A nanobody against a ribosomal L7Ae family protein

The starting design is a nanobody (VHH) modelled with all three CDR loops against its target, a ribosomal L7Ae/L30e/S12e/Gadd45 family protein from the DPANN group.

Target sequence: MSVEDLKKIINENIIIGTDRVIKGLKNNKIKKVFLASNCKKQTKEDILHYAKLGKIQVVELNIPNEEVGIVCKKPFSISVIGY

Starting nanobody: QVQLVETGGGLVQPGGSLRLSCTASGFTSNRYYSNWVRQAPGKGLEWLSGILERRGITYYADSVKGRFTISRDNAKNTLYLQMNSLQPDDTAVYFCAKRPVNKEYSGNPLALMDYWGQGTQVTVSS

Predicted complex (target, then binder):
């Protein structure tokens, strides 16, 4: 399941947050993107646009941003993660 | 009319302990992360610890892990920070702050703290 893939990389140098991930996509610094299940429509559309240009896989998780924060062991909610 | 009020600061010798309290009033939900943040003289804000109110899950900065313990008394709506093995570089104004759970990370972990207390001074000195 997609959450298990996220768990495998949380100890790597992950990029957190919409603006930082979009910047990383534009600079070819991201191999994969994870989206929370409740990611805002506009944010998802922006991510998909830049990911498509770079042929980067986007994984839509089945957990909401609060749970993504917990999985990543961060004291905040997270909608967008880049690897 | 929400309010956060910190208490428990003071002067302590190196190696000593203090417990800070943050009493919250006027809040009608538990959809927040509650946090401790400090500001040493002439320095910026440093996030120390947080707790996800709904789940009780705690988080610590590496600089305080093992010495500080965050906890919350739900009945009193009070957040605590137990500080042990205090050193002079722990001298700072300590704030409690709340971040709504539904506000997303934007690149600055201190951003989106919607509510701040006034702070309490902790001084660690011989």
């Amino acid at each position: 399941m997609s959450v298990e893939d996220l768990k495998k990389i949380i100890n790597e140098n992950i990029i957190i947050g919409t603006d930082r991930v979009i910047k990383g996509l534009k600079n070819n610094k991201i191999k994969k993107v994870f989206l929370a299940s409740n990611c805002k429509k506009q944010t998802k559309e922006d991510i998909l646009h830049y990911a498509k240009l770079g042929k980067i896989q986007v994984v839509e998780l089945n957990i909401p941003n609060e749970e993504v924060g917990i999985v990543c062991k961060k004291p905040f909610s997270i909608s967008v993660i880049g690897y | 009319q929400v309010q956060l009020v910190e208490t428990g600061g003071g002067l302590v010798q190196p190696g000593g302990s203090l417990r800070l309290s943050c009493t919250a009033s006027g809040f009608t939900s538990n959809r927040y992360y509650s946090n401790w943040v400090r500001q040493a003289p002439g320095k910026g804000l440093e996030w120390l610890s947080g707790i996800l109110e709904r789940r009780g899950i705690t988080y610590y900065a590496d600089s305080v892990k093992g010495r500080f313990t965050i906890s919350r008394d739900n009945a009193k709506n009070t957040l605590y920070l137990q500080m042990n093995s205090l050193q002079p570089d722990d001298t700072a104004v300590y704030f409690c702050a709340k971040r709504p759970v539904n506000k997303e990370y934007s690149g600055n972990p201190l951003a989106l703290m919607d509510y701040w207390g006034q702070g309490t001074q902790v001084t660690v000195s011989s």

Numbering runs sequentially along each chain, not by an antibody scheme. The binder's Tyr33, Trp47, Tyr59, Arg99, Val101 and Tyr105 gather around the target loop from Lys73 to Ser77. On the neighbouring target helix, Glu66 and Glu67 form salt bridges with binder Arg54 and Arg55, while Ile70 meets binder Leu52 and Ile57. Every structure and binding outcome here comes from computation, not measurement. Each variant is compared with the parent, the best design so far.

If we put glycine in place of Arg55 and phenylalanine in place of Tyr59, do we lose affinity?

Result: Yes, predicted affinity falls, and the parent stays. Glycine cannot keep the salt bridge to target Glu67, and phenylalanine removes a hydroxyl beside target Lys73, Lys74 and Pro75. The variant cannot be placed reliably, so its contacts are unknown.

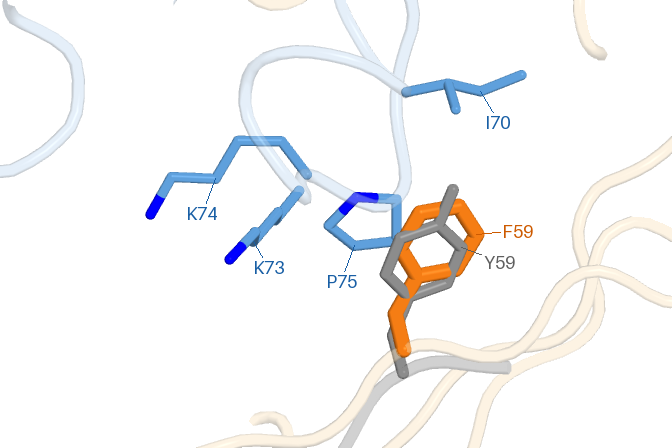
Phenylalanine in place of Tyr59 near target Lys73, Lys74 and Pro75, with the old side chain gray, the new one orange and target residues blue. Dashes in these pictures mark polar contacts in a single prediction; some don't hold up in repeat predictions, and the text doesn't count them.

How does the variant with threonine in place of Val101 fare against the parent?

Result: It is predicted to fare about equally and is not kept. Both residues rest against target Glu66 and hydrogen-bond to target Ser77 through their backbone, so their similar branched shape probably suffices.

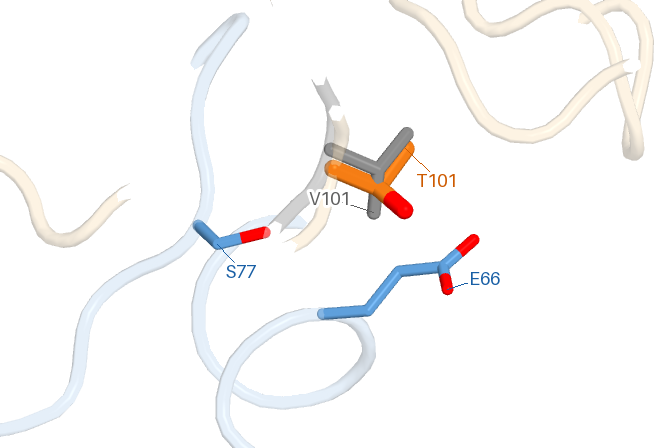
Threonine in place of Val101, with target Glu66 and Ser77.

Does the variant with aspartate in place of Pro100 and threonine in place of Val101 outperform the parent?

Result: No, predicted performance is on par, and the parent stays. Position 100 makes no lasting target contact as either residue, and threonine again preserves valine's contacts.

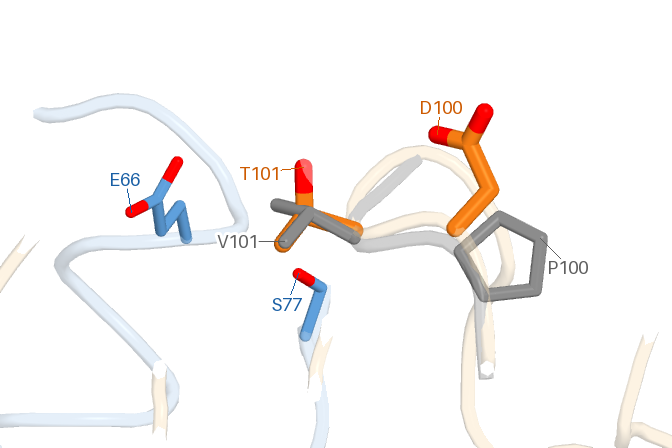
Aspartate in place of Pro100 and threonine in place of Val101, with target Glu66 and Ser77.

Might the variant with histidine in place of Arg99 be expected to bind more poorly?

Result: No, it is expected to bind far better and becomes the parent. Arginine hydrogen-bonds to the backbone of target Pro75, whereas histidine only grazes Pro75 and Phe76. However, binder Pro109 and Leu112 now settle against target Phe76. The shorter side chain may let CDR3 close around that hydrophobic ring.

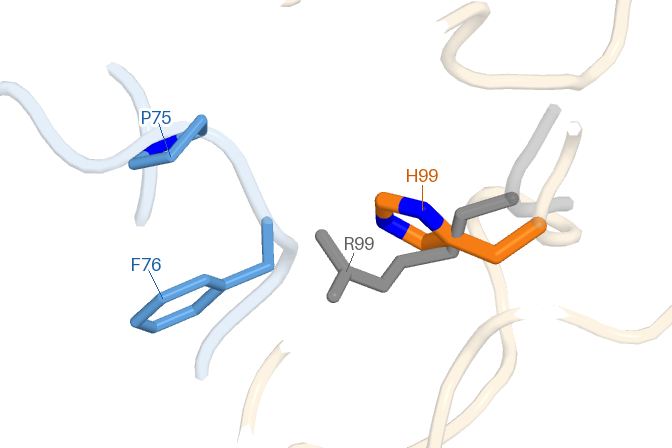
Histidine in place of Arg99, with target Pro75 and Phe76.

Does the variant with arginine in place of Tyr33 and tyrosine in place of Val101 bind less well than the parent?

Result: No, it is predicted to bind better, and both substitutions carry forward. Tyr33 lies against target Pro75 and Phe76; arginine keeps the Phe76 contact and adds hydrogen bonds to the Pro75 backbone and Ser77. Tyr101 retains the backbone bond to target Ser77 and touches Glu66. Binder Asn102 and Glu104 also gain bonds to target Asn65 and Lys40, respectively. This comparison alone cannot divide the credit.

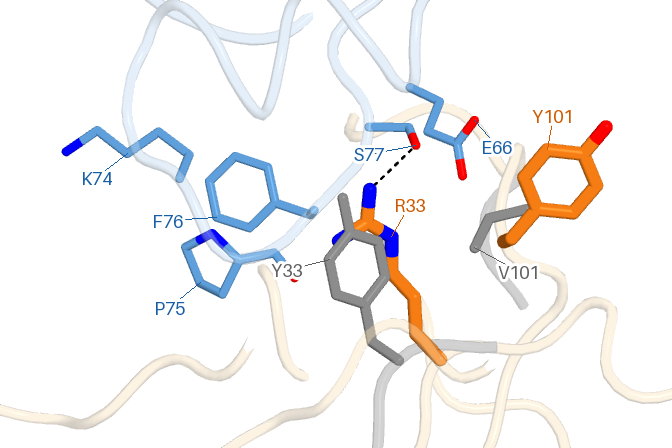
Arginine in place of Tyr33 and tyrosine in place of Val101, with target Glu66, Pro75, Phe76 and Ser77.

Would you expect tyrosine back in place of Arg33 to help the binder engage the target?

Result: No, it is expected to hinder engagement greatly, so arginine stays. Tyrosine still contacts target Pro75, Phe76 and Ser77, but the CDR3 bonds to target Asn65 and Lys40 disappear. This reversal isolates Arg33, whose flexible, hydrogen-donating side chain may both suit the target loop and help position CDR3.

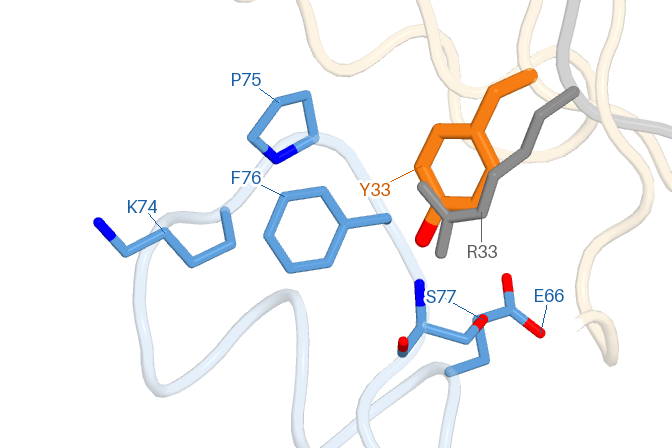
Tyrosine in place of Arg33, with target Pro75, Phe76 and Ser77.

If we put valine in place of Arg33 and methionine in place of Ile57, do we lose affinity?

Result: Yes, predicted affinity falls sharply, and neither is kept. Valine touches target Pro75 but cannot supply arginine's hydrogen bonds, while methionine gives up isoleucine's contact with target Ile70. Either loss could matter.

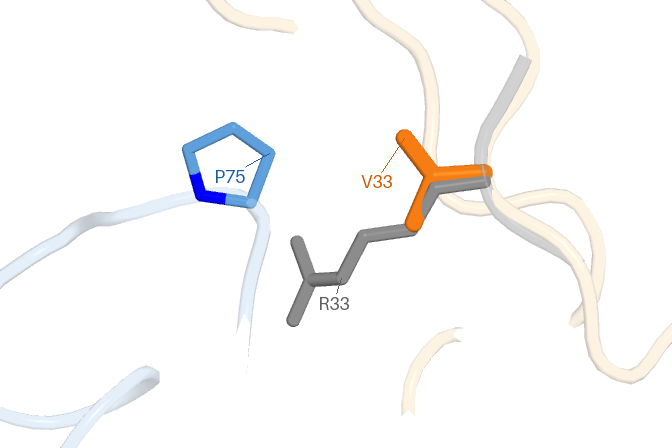
Valine in place of Arg33 near target Pro75, with the old binder superimposed on the new pose.

How does the variant with tyrosine in place of Arg55 fare against the parent?

Result: It fares far worse in the prediction and is dropped. The salt bridge to target Glu67 gives way to glancing contact with Glu66, Glu67 and Ile70. A neutral ring seems a poor partner for this acidic patch.

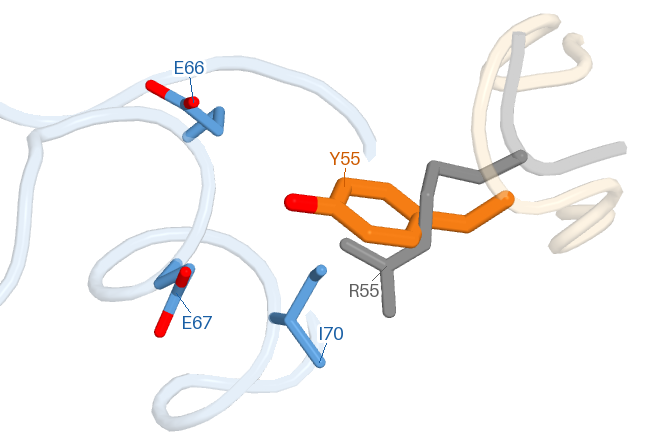
Tyrosine in place of Arg55, with target Glu66, Glu67 and Ile70.

Does the variant with valine in place of Tyr101 and isoleucine in place of Pro109 outperform the parent?

Result: Yes, it is predicted to do so and becomes the parent. Valine keeps tyrosine's contacts with target Glu66 and Ser77. Isoleucine covers target Pro75 as well as the Phe76 that proline reaches. Broader hydrophobic contact is a plausible cause, though neither substitution is tested alone.

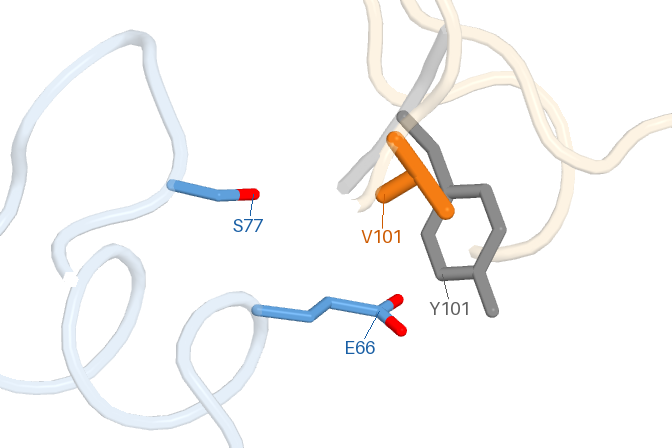
Valine in place of Tyr101, with target Glu66 and Ser77.

Might the variant with arginine in place of Leu52 and leucine in place of Ser106 bind more poorly?

Result: Yes, poorer binding is expected, and the parent stays. Arg52 trades contact with target Glu66 for hydrogen bonds to the Lys74 and Phe76 backbone. Leu106 extends backbone bonding from target Asp19 to Thr18 and Arg20. Yet binder Arg33 leaves target Phe76, and binder Asn102 releases target Asn65, losses that may outweigh the new bonds.

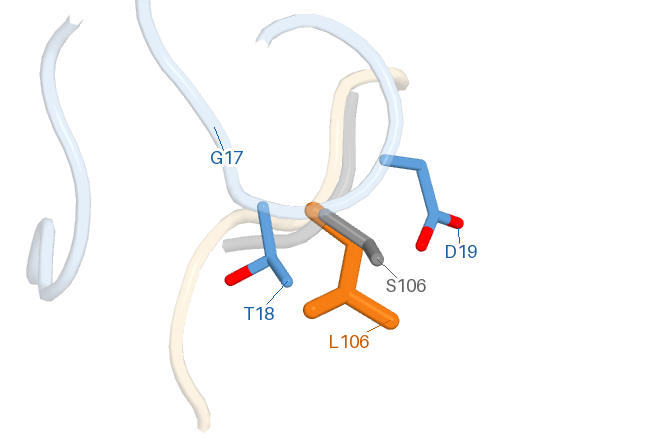
Leucine in place of Ser106, with target Gly17, Thr18 and Asp19.

Does the variant with leucine in place of Asn102 and tryptophan in place of Tyr105 bind less well than the parent?

Result: Yes, far less well by prediction, so both are dropped. Leucine retains the backbone bond to target Asn65. Tryptophan gains contact with target Arg20 but loses Gly17 and the backbone bond to Thr18, while binder Glu104 lets go of target Lys40 and Thr43. Either substitution might shift CDR3.

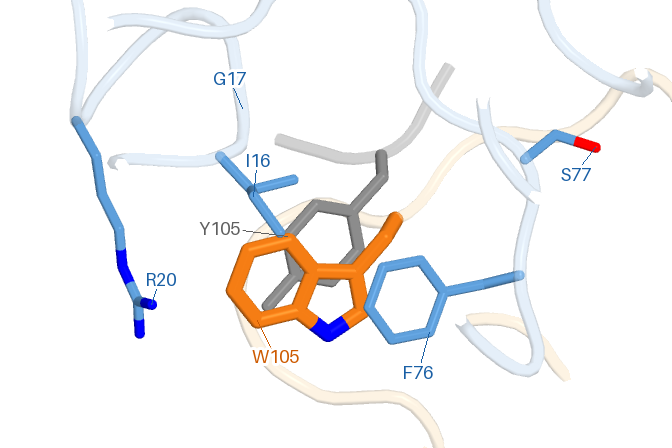
Tryptophan in place of Tyr105, with target Ile16, Gly17, Arg20, Phe76 and Ser77.

Would you expect leucine in place of Arg33 and alanine in place of Gly107 to help engagement?

Result: No, they are predicted to hinder it severely, and neither is kept. Leucine meets only target Pro75, giving up Phe76 and Ser77. Alanine loses glycine's backbone bond to target Arg20, perhaps because it restricts the loop's shape, but the effects cannot be separated.

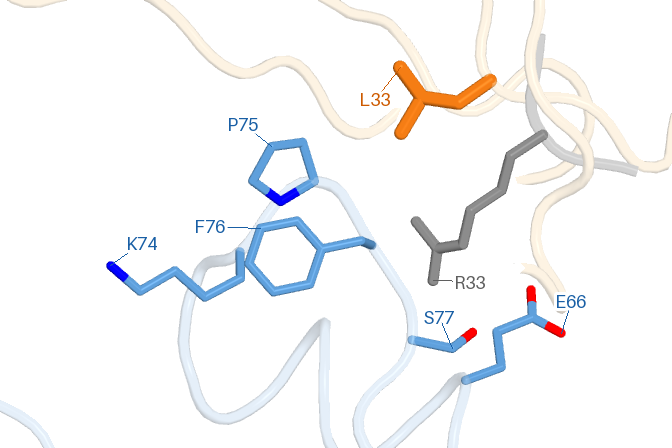
Leucine in place of Arg33, with target Pro75, Phe76 and Ser77.

If we put lysine in place of Arg55, do we lose affinity?

Result: No, predicted affinity holds about level, and the parent keeps arginine. Lysine preserves the salt bridge to target Glu67. Set beside the tyrosine variant, this suggests that positive charge is what matters here.

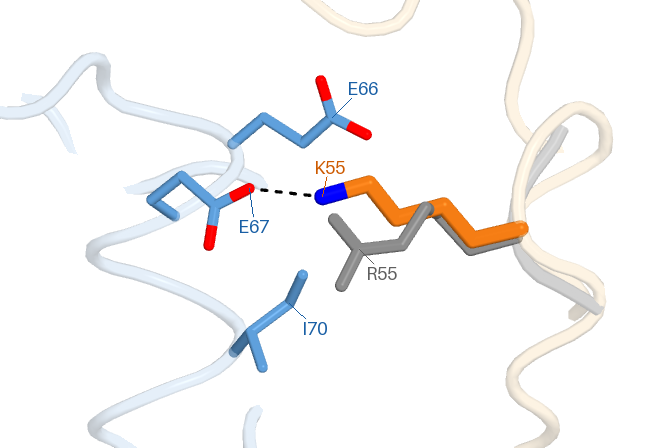
Lysine in place of Arg55, with target Glu66, Glu67 and Ile70.

How does the variant with valine in place of Tyr59 and tyrosine in place of Leu112 fare against the parent?

Result: It is predicted to fare worse and is set aside. Valine keeps target Lys74 and Pro75 and adds Lys73; tyrosine keeps target Phe76 and adds a bond to the Ser77 backbone. These contacts do not explain the decline, though binder Arg33 shifting from target Phe76 and Ser77 to Glu66 and Pro75 might.

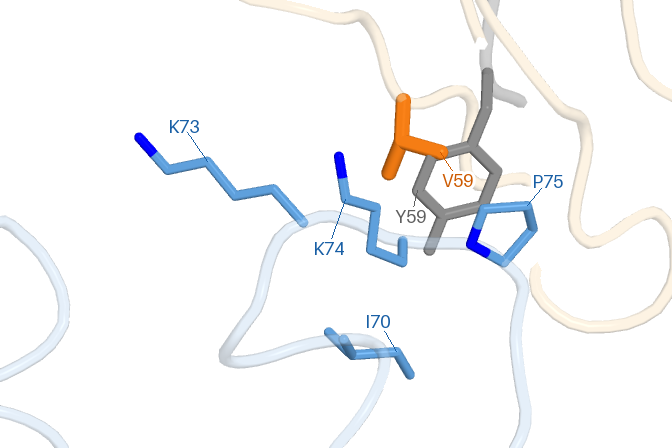
Valine in place of Tyr59, with target Lys73, Lys74 and Pro75.

Does the variant with isoleucine in place of Ser106 and asparagine in place of Ile109 outperform the parent?

Result: No, it is predicted to underperform, and the parent stays. Ile106 keeps the backbone bond to target Asp19, but polar Asn109 loses target Pro75 and touches only Phe76. Reduced hydrophobic cover may contribute, as may binder Glu104 parting from target Lys40.

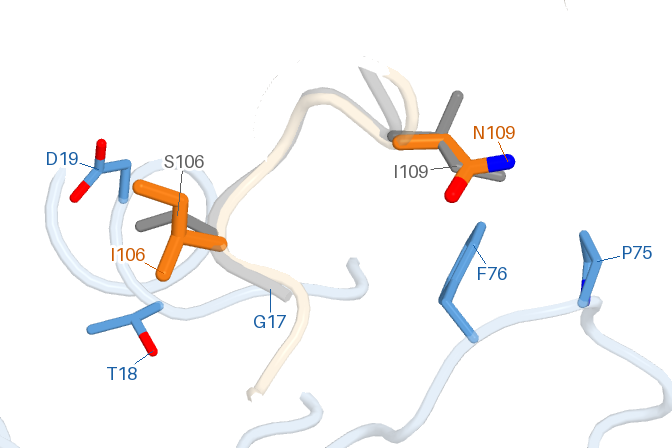
Isoleucine in place of Ser106 and asparagine in place of Ile109, with target Thr18, Asp19, Pro75 and Phe76.

Might the variant with serine in place of Asn102 bind more poorly?

Result: Yes, poorer binding is expected, so asparagine stays. The backbone bond to target Asn65 survives, but binder Glu104 loses target Lys40 and Thr43, as in the variant containing Leu102. Asparagine may therefore help shape CDR3.

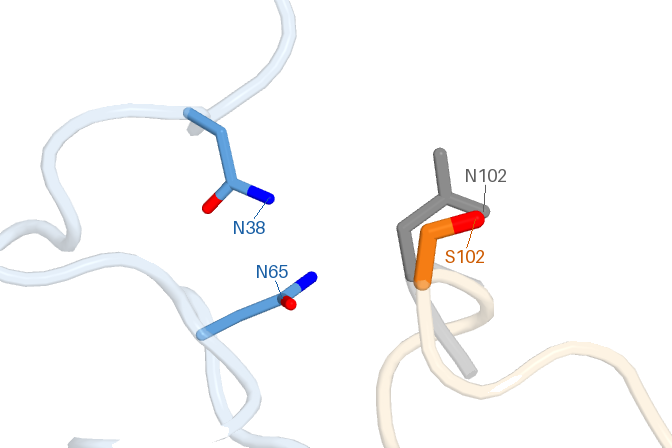
Serine in place of Asn102, with target Asn38 and Asn65.

Does the variant with leucine in place of Arg33 and alanine in place of Tyr59 bind less well than the parent?

Result: Yes, predicted binding is much weaker, and neither is kept. Leucine cannot form arginine's hydrogen bond to target Ser77, and alanine lacks the ring that lies along target Lys74 and Pro75. The modelled placement is too uncertain to describe new contacts.

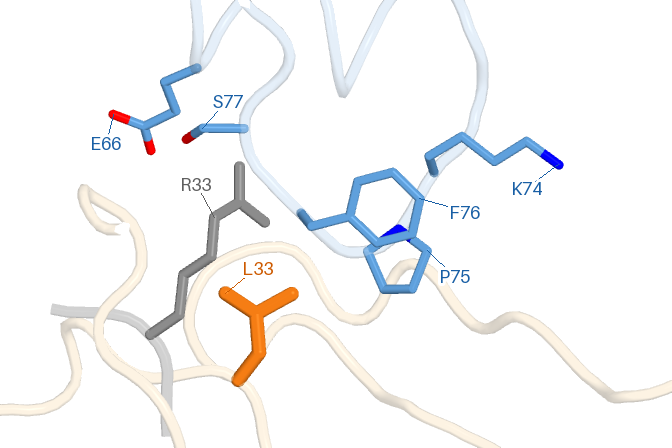
Leucine in place of Arg33, with target Glu66 and Lys74 through Ser77.

The best design overall carries arginine in place of Tyr33, histidine in place of Arg99 and isoleucine in place of Pro109. It is predicted to bind far better than the start, with a confidently modelled interface.

Final nanobody: QVQLVETGGGLVQPGGSLRLSCTASGFTSNRYRSNWVRQAPGKGLEWLSGILERRGITYYADSVKGRFTISRDNAKNTLYLQMNSLQPDDTAVYFCAKHPVNKEYSGNILALMDYWGQGTQVTVSS

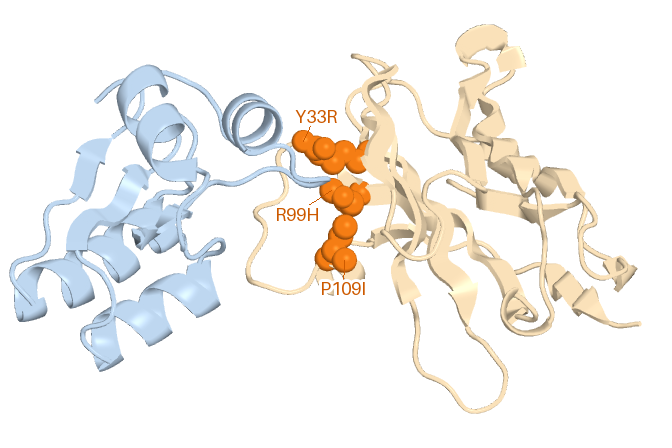
The whole final complex, with the target pale blue, the binder pale orange and side chains that differ from the start as orange spheres.

The predictions favor a binder that surrounds target Pro75 and Phe76 and hydrogen-bonds to Ser77. Arginine at binder position 33 and histidine at 99 have the clearest support. Trp47, Tyr59, Ile109 and Leu112 supply hydrophobic cover, although their individual contributions are not isolated. Binder position 55 calls for arginine or lysine opposite target Glu67, while 101 accepts valine or threonine.

They also favor preserving binder Asn102 through Gly107, which reach target Asn65, Lys40, Thr43 and the stretch from Ile16 to Arg20. Substitutions to avoid are tyrosine at 33 or 55 and serine at 102, with less direct evidence against aliphatic residues at 33 and tryptophan at 105. Extra hydrogen bonds are not predicted to pay when they come at the cost of these established contacts.